Interviewer: The target is a helix-turn-helix domain-containing protein from Campylobacter fetus.

Target sequence: MKKLTDKELCKITKIPYGTIASWKRSGGYTKDIYLFFKNLDPDFLIENFGSKTPIAPPSEKELASVIGVSTATLYNWYNGKGHRKKLYNFIAQFTAKEILDICAKEKDSVSDKTLSEISKIPYPTLQGWKRRKDRQVLYKLLKSFTQNELPSFFS

Starting minibinder sequence: MSERKKRIKSAITDQIVDASIVRYYLMALYRAARKSGNDEIAEQARGILLSVRGIIRELSEAKRRI

Here is the predicted structure of the unmutated complex.
């Protein structure tokens, strides 16, 4: 498949041409972003990308509902220290639908010990989550990622 | 606040805005890949998103230190 020109990429994705040009010229990580988009299959982009759907983070209520915790619990994690704050930052980057879709695959990618070491969630705490209804989704979500993926969430 | 500190803070803010624009389009790509079932593209986009989130955090911390 022929690669898109910068103008074609702009037209298909609805990313402003000035933004694409800026990524290309600025170097560093934005150049890598430019190349990533430029090397995507054009048919994928035409079919699936470029809709002008606003991207909004999930509401706290929606996030709490899908995780199975109270909004007060999420607020406490947001204001918490250590692993609780990092845990909030981890779950907040997904939509409710994404959390459900990821958990539905039921991947079991890392041991509980490895997860504890990377996330700094105490091992007994993780073991207890297996028995708590209000932690099942969270546990499944964390277990869906590999040891190479997890450190970016918790470093 | 000195004039030099104001210029440095403004430059950091510009970089945060640029990274936020990158994050916005990467999120759109990630969601599109997930919806279409293209797990390879979704995984690649997610990995890049995590890196960009780290960049924004580092820039925000640097701005606060100034």
């Amino acid at each position: 498949m022929k690669k898109l020109t910068d103008k074609e990429l702009c037209k298909i994705t609805k990313i402003p041409y000035g933004t694409i040009a800026s990524w290309k010229r600025s170097g560093g990580y934005t150049k890598d972003i430019y190349l990533f988009f430029k090397n995507l299959d054009p048919d994928f982009l035409i079919e699936n990308f470029g809709s002008k759907t606003p991207i909004a983070p999930p509401s706290e209520k929606e996030l709490a509902s899908v995780i199975g915790v109270s909004t007060a619990t999420l607020y406490n994690w947001y204001n918490g220290k250590g692993h609780r704050k990092k845990l909030y930052n981890f779950i907040a980057q997904f939509t409710a639908k994404e959390i459900l879709d990821i958990c539905a695959k039921e991947k079991d990618s890392v041991s509980d010990k490895t997860l504890s070491e990377i996330s700094k969630i105490p091992y007994p705490t993780l073991q207890g989550w297996k028995r708590r209804k209000d932690r099942q989704v969270l546990y499944k979500l964390l277990k869906s990622f590999t040891q190479n993926e997890l450190p970016s969430f918790f470093s | 606040m000195s004039e030099r500190k104001k210029r440095i803070k403004s430059a950091i803010t510009d970089q945060i805005v640029d990274a936020s624009i990158v994050r916005y389009y990467l999120m759109a790509l990630y969601r599109a890949a997930r919806k279409s079932g293209n797990d390879e593209i979704a995984e690649q986009a997610r990995g890049i998103l995590l890196s960009v989130r780290g960049i924004i955090r580092e820039l925000s911390e640097a701005k606060r230190r100034i």

All structures and binding outcomes here are computed, not measured.

The first trial is V22F+R53N. Is predicted binding stronger or weaker?

Designer: Much weaker, so the starting design remains the current lead. Binder V22, on helix 1, nestles against target W23, Y29 and I33, while binder R53, on helix 2, hydrogen-bonds to target Q93. The variant has no reliable placement. Phenylalanine may crowd its site, but either change could be responsible.

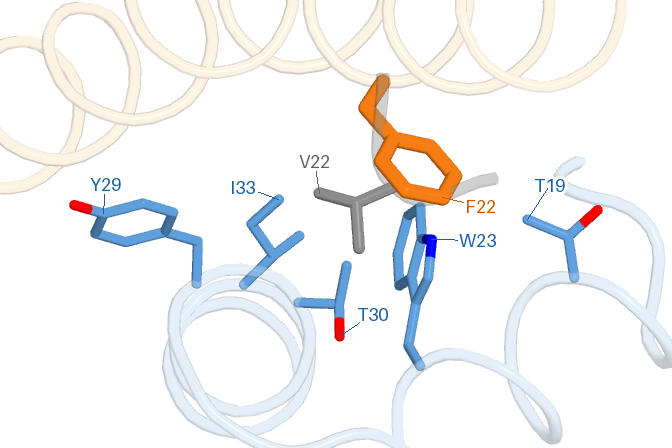
V22F beside target W23, Y29 and I33, with the old side chain gray, the new one orange and target residues blue. Each close-up shows one of several predicted models, with close polar atoms joined by dashes; the text follows the consensus of the predictions, so the two can differ.

Interviewer: Would Y30K+Q44W be expected to bind less well than the current lead?

Designer: Yes, far less well. Binder Y30 has no consistent partner, while binder Q44 rests on target F36. Tryptophan might be too bulky there, but the variant's position is uncertain and neither change is tried alone.

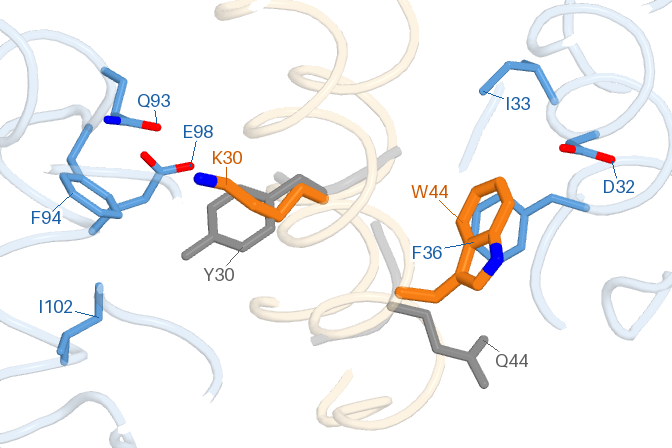
Y30K+Q44W overlaid on the earlier pose, near target I33, F36, Q93 and E98.

Interviewer: Does S60R gain or lose predicted affinity?

Designer: Neither, and it is not kept. Serine and arginine both lack a lasting target contact at this helix 2 position. Binder Y24 loses touch with target I55, at no apparent cost.

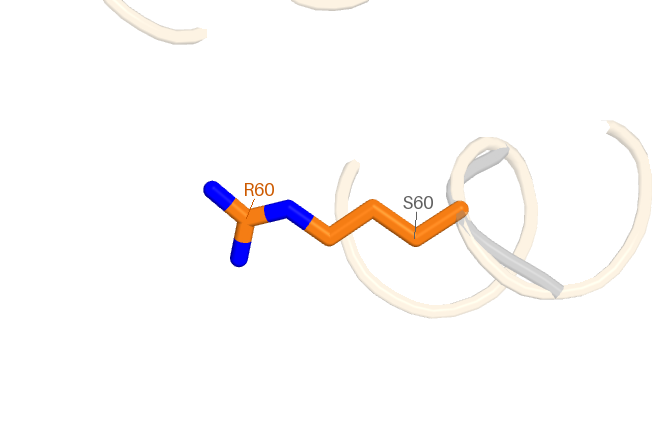
S60R, with the old binder overlaid on the new pose and no target residue close enough to draw.

Interviewer: Pick the word for A19L's modelled binding: stronger or weaker?

Designer: Weaker, by a wide margin. Binder A19, on helix 1, only grazes target Y29. With leucine, no convincing arrangement emerges, so the contacts leave the cause open.

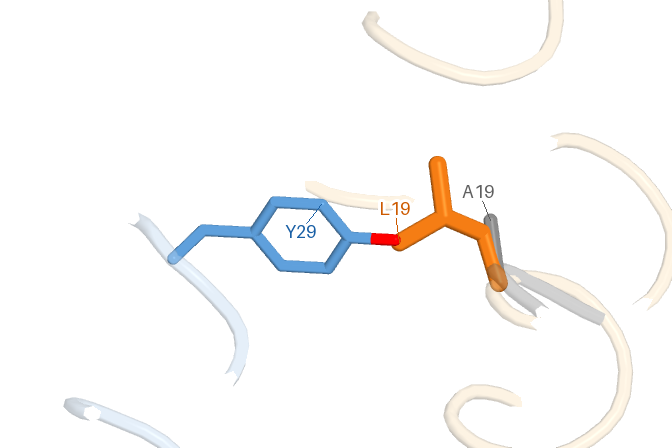
A19L overlaid on the earlier pose, beside target Y29.

Interviewer: Would L29H bind less well in the prediction?

Designer: Yes, much less well. Binder L29 reaches from helix 1 into a hydrophobic cluster of target F36, F37, L40, F44 and F49. The variant cannot be placed with confidence, plausibly because burying histidine's polar nitrogens there is costly.

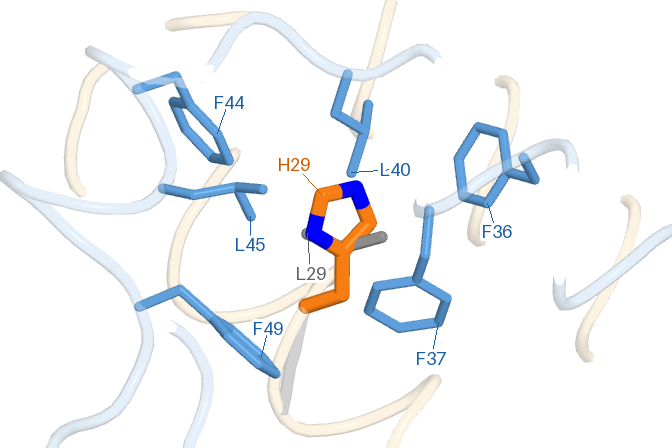
L29H overlaid on the earlier pose, among target F36, F37, L40, F44 and F49.

Interviewer: Does I48T gain or lose computed affinity?

Designer: It loses affinity. Binder I48, on helix 2, lies against target F36. Threonine is smaller and carries a hydroxyl, so it probably covers that ring poorly, though its placement is unresolved.

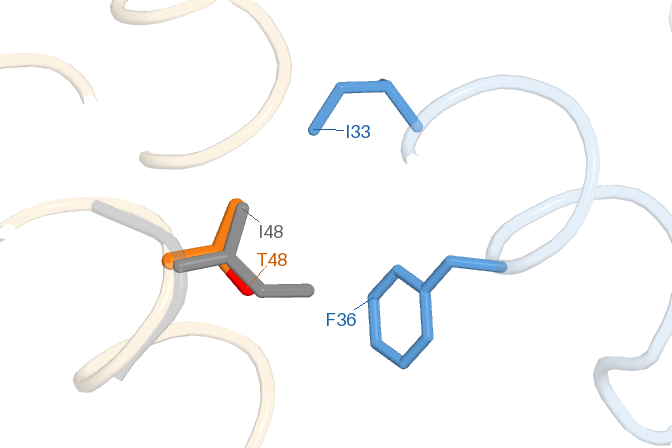
I48T overlaid on the earlier pose, beside target I33 and F36.

Interviewer: Is predicted binding stronger or weaker with R34Y?

Designer: About equal, so arginine stays. Binder R34, on helix 1, has no regular partner in this design. Tyrosine leans on target D101, but that added contact brings no evident benefit.

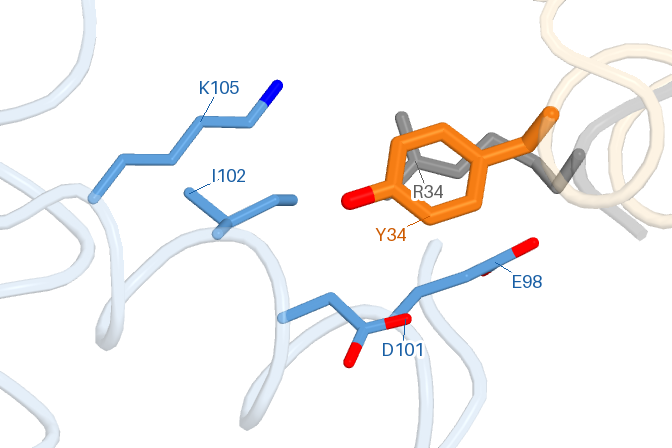
R34Y near target E98, D101, I102 and K105.

Interviewer: Would D39Y be expected to bind less well?

Designer: No, about as well, and it is not adopted. Neither side chain engages the target steadily from this spot on helix 2. The binder shifts, its Y24 gaining a hydrogen bond to the target's P54 backbone and contact with target P57, while its R53 loses the bond to target Q93. These effects may cancel.

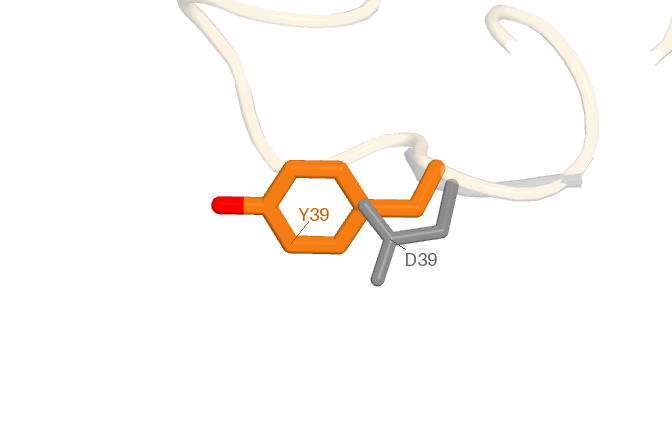
D39Y, with the old binder overlaid on the new pose and no target residue close enough to draw.

Interviewer: Does I48L+R57L gain or lose predicted affinity?

Designer: It gains, and becomes the current lead. Binder L48 keeps target F36 and adds target I33. Further along helix 2, R57 only brushes target S155, whereas leucine, with the binder repositioned, settles against target E60, Y75, Y78 and Y88. Those rings plausibly suit a nonpolar side chain. Binder R23 also gains a hydrogen bond to the target's P58 backbone, while binder R53 loses its bond to target Q93. Neither change can take sole credit.

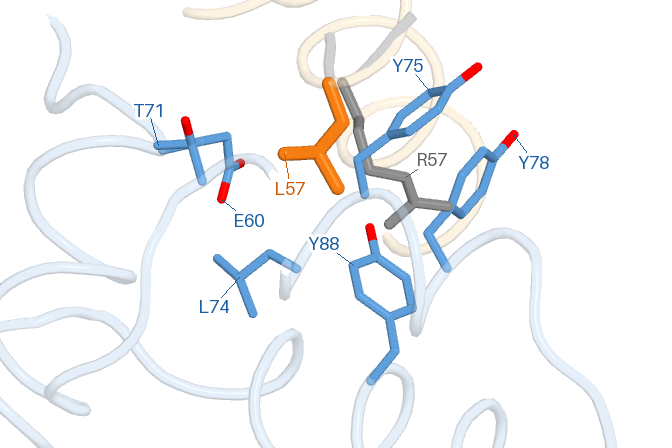
R57L among target E60, Y75, Y78 and Y88, with the old binder overlaid on the new pose.

Interviewer: Against that lead, is A32G's modelled binding stronger or weaker?

Designer: Weaker. Binder A32, on helix 1, sits against target N48, while glycine merely skims target F44 and N48. Binder M27 also loses target T95. Removing the methyl group probably costs both packing and helix stability.

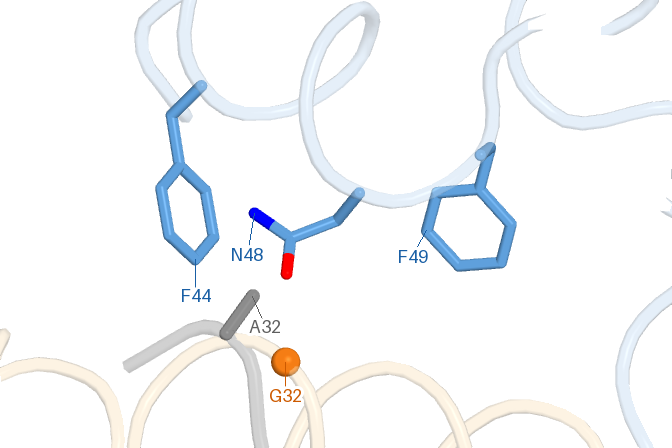
A32G beside target F44, N48 and F49.

Interviewer: Would Y25I+L50V be predicted to bind less well?

Designer: Yes, far less well. Binder Y25, on helix 1, lies against target I15, P16 and W23. Isoleucine keeps I15 but trades the others for target T13, F37 and F49. On helix 2, shortening L50 to valine keeps target N89 but gives up target A92. Either loss of reach could matter.

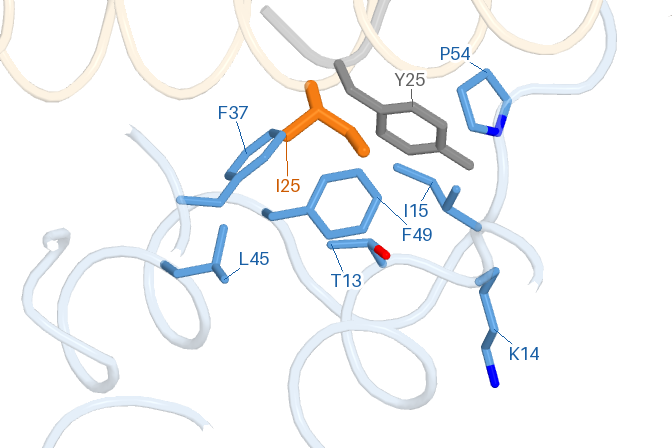
Y25I near target T13, I15, F37 and F49.

Interviewer: Does R53K+G54F gain or lose computed affinity?

Designer: It loses. In the current lead, binder R53 forms a salt bridge with target E60 and rests on target Y88 and A92, while binder G54 hardly reaches target Y78. The variant shifts, and neither new side chain holds a contact. Lysine may be a poor substitute despite its charge, or phenylalanine may displace the helix.

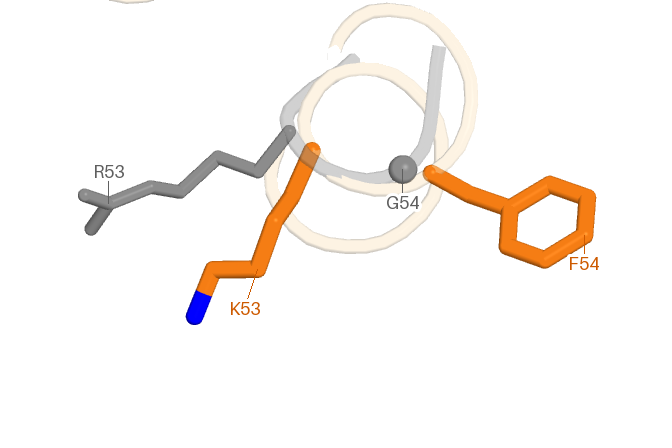
R53K+G54F, with the old binder overlaid on the new pose and no target residue close enough to draw.

Interviewer: For V17W+Y24Q, is predicted binding stronger or weaker?

Designer: Weaker. On helix 1, tryptophan reaches target A56 and P57, where valine has no steady partner. Glutamine swaps tyrosine's contact with target P54 for a hydrogen bond to the target's I55 backbone. But binder V22, Y25 and L26 lose target Y29, W23 and I33, respectively, which may outweigh the additions.

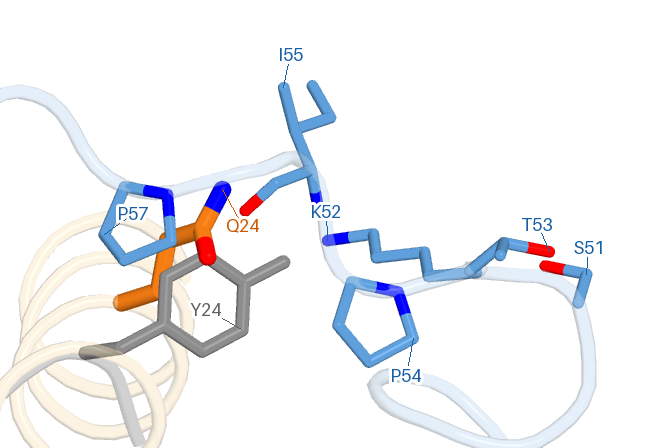
Y24Q near target P54, I55 and P57.

Interviewer: Would Y25L alone be expected to bind less well?

Designer: Yes, much less well, with no dependable placement. Leucine is hydrophobic, but it lacks the broad ring that tyrosine lays against target I15, P16 and W23. That suggests shape matters here, consistent with the isoleucine trial.

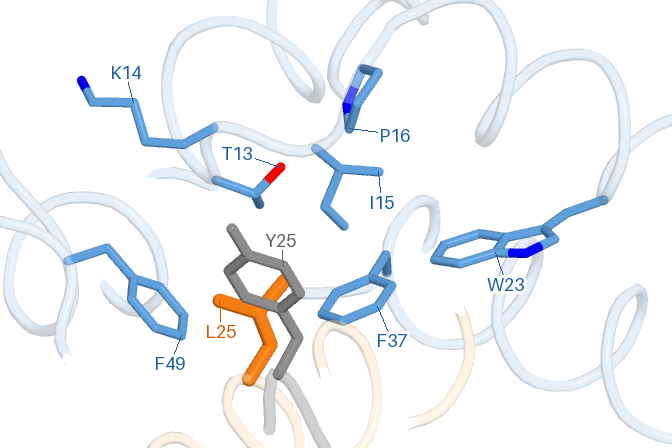
Y25L near target I15, P16 and W23.

Interviewer: Does S36M gain or lose modelled affinity?

Designer: It loses heavily. Binder S36, late in helix 1, makes only glancing contact with target F44 and N48. There may be no room for methionine, though the variant's structure is too uncertain to confirm that.

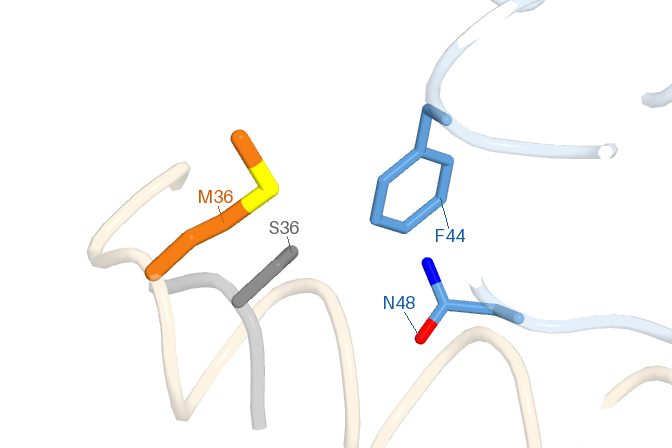
S36M beside target F44 and N48.

Interviewer: Is A19D's predicted binding stronger or weaker?

Designer: Much stronger, and it joins I48L+R57L in the current lead. Where alanine scarcely meets target Y29, aspartate presses against it and forms a hydrogen bond. Binder R23 loses its bond to target P58, and binder L26 loses target F36. Since leucine fares badly here in the starting design, the benefit probably comes from pairing a carboxylate with tyrosine's hydroxyl rather than from size alone.

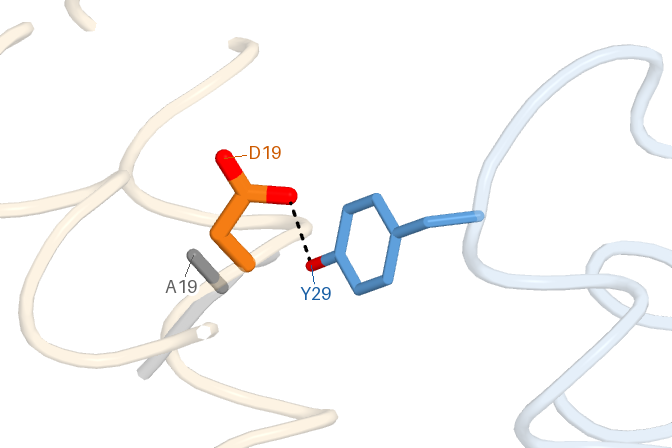
A19D beside target Y29.

Interviewer: Would S20Q+A32G be predicted to bind less well than this lead?

Designer: Yes, far less well. Binder position 20 has no stable target contact before or after. Glycine again loosens contact with target N48, and binder R34 loses the hold it now has on target S152 and F153. The earlier A32G trial implicates glycine, but S20Q may contribute.

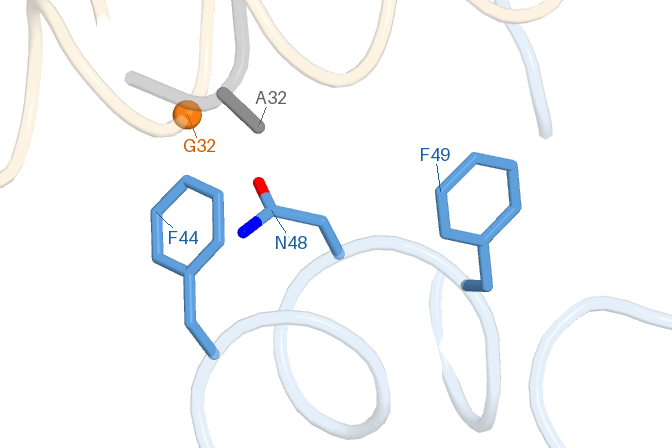
A32G near target F44, N48 and F49.

Interviewer: Does N38E+R53K gain or lose expected affinity?

Designer: It loses a great deal. Binder position 38, in the loop, touches target F44 either way. Lysine keeps target A92 but lacks arginine's salt bridge to target E60 and hydrogen bond to the target's P58 backbone. This points to arginine's branched, charged tip, although R53K is not tried alone.

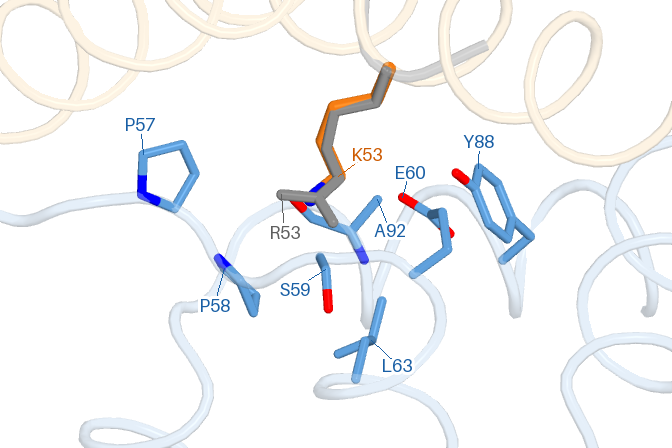
R53K near target P58, E60, Y88 and A92.

Interviewer: With E58D, is computed binding stronger or weaker?

Designer: Weaker, so glutamate stays. Binder E58, on helix 2, hydrogen-bonds to target Y75 while resting on target Y78. The shorter aspartate directs both interactions to Y78, suggesting that reach matters. Binder K35 also ends up near the like-charged target K52.

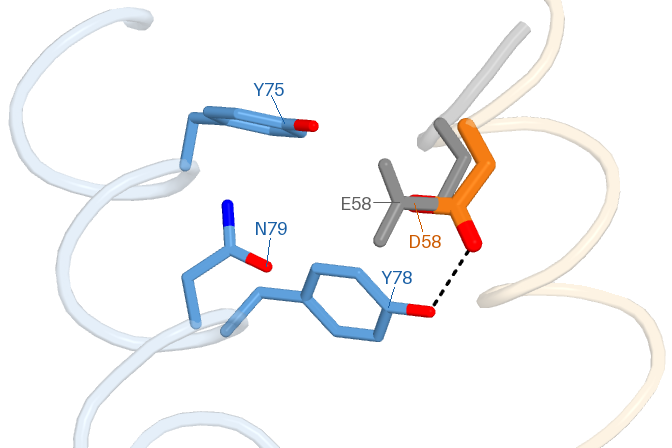
E58D beside target Y75, Y78 and N79.

Interviewer: Which design comes out best overall?

Designer: A19D+I48L+R57L, with a confidently modelled interface and far stronger predicted binding than the start.

Its sequence: MSERKKRIKSAITDQIVDDSIVRYYLMALYRAARKSGNDEIAEQARGLLLSVRGIILELSEAKRRI

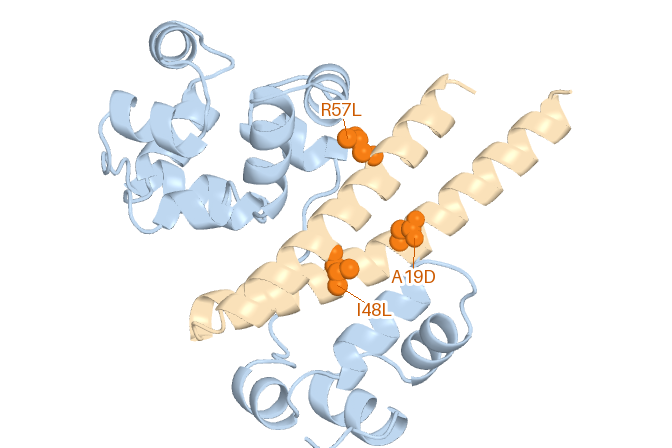
The final complex, with the target pale blue, the binder pale orange and the A19D+I48L+R57L side chains as orange spheres.

Interviewer: What does this target want from a binder?

Designer: The predictions favor closely fitted hydrophobic packing. On helix 1, binder L29 fills the target cluster around F36 and F49, while compact V22 and aromatic Y25 meet target W23. On helix 2, binder L48 covers target I33 and F36, and binder L57 lies among target Y75, Y78 and Y88, though the evidence supports those leucines only as a pair.

They also favor polar groups with suitable reach: binder D19 for target Y29, binder E58 for target Y75, and probably binder R53 for target E60 and the P58 backbone.

On the binder, they disfavor histidine at 29, threonine at 48, leucine at 19, glycine at 32, methionine at 36, losing the ring at 25 and shortening the acid at 58. Added contacts seem to offer little when the packing around target W23 and I33 gives way.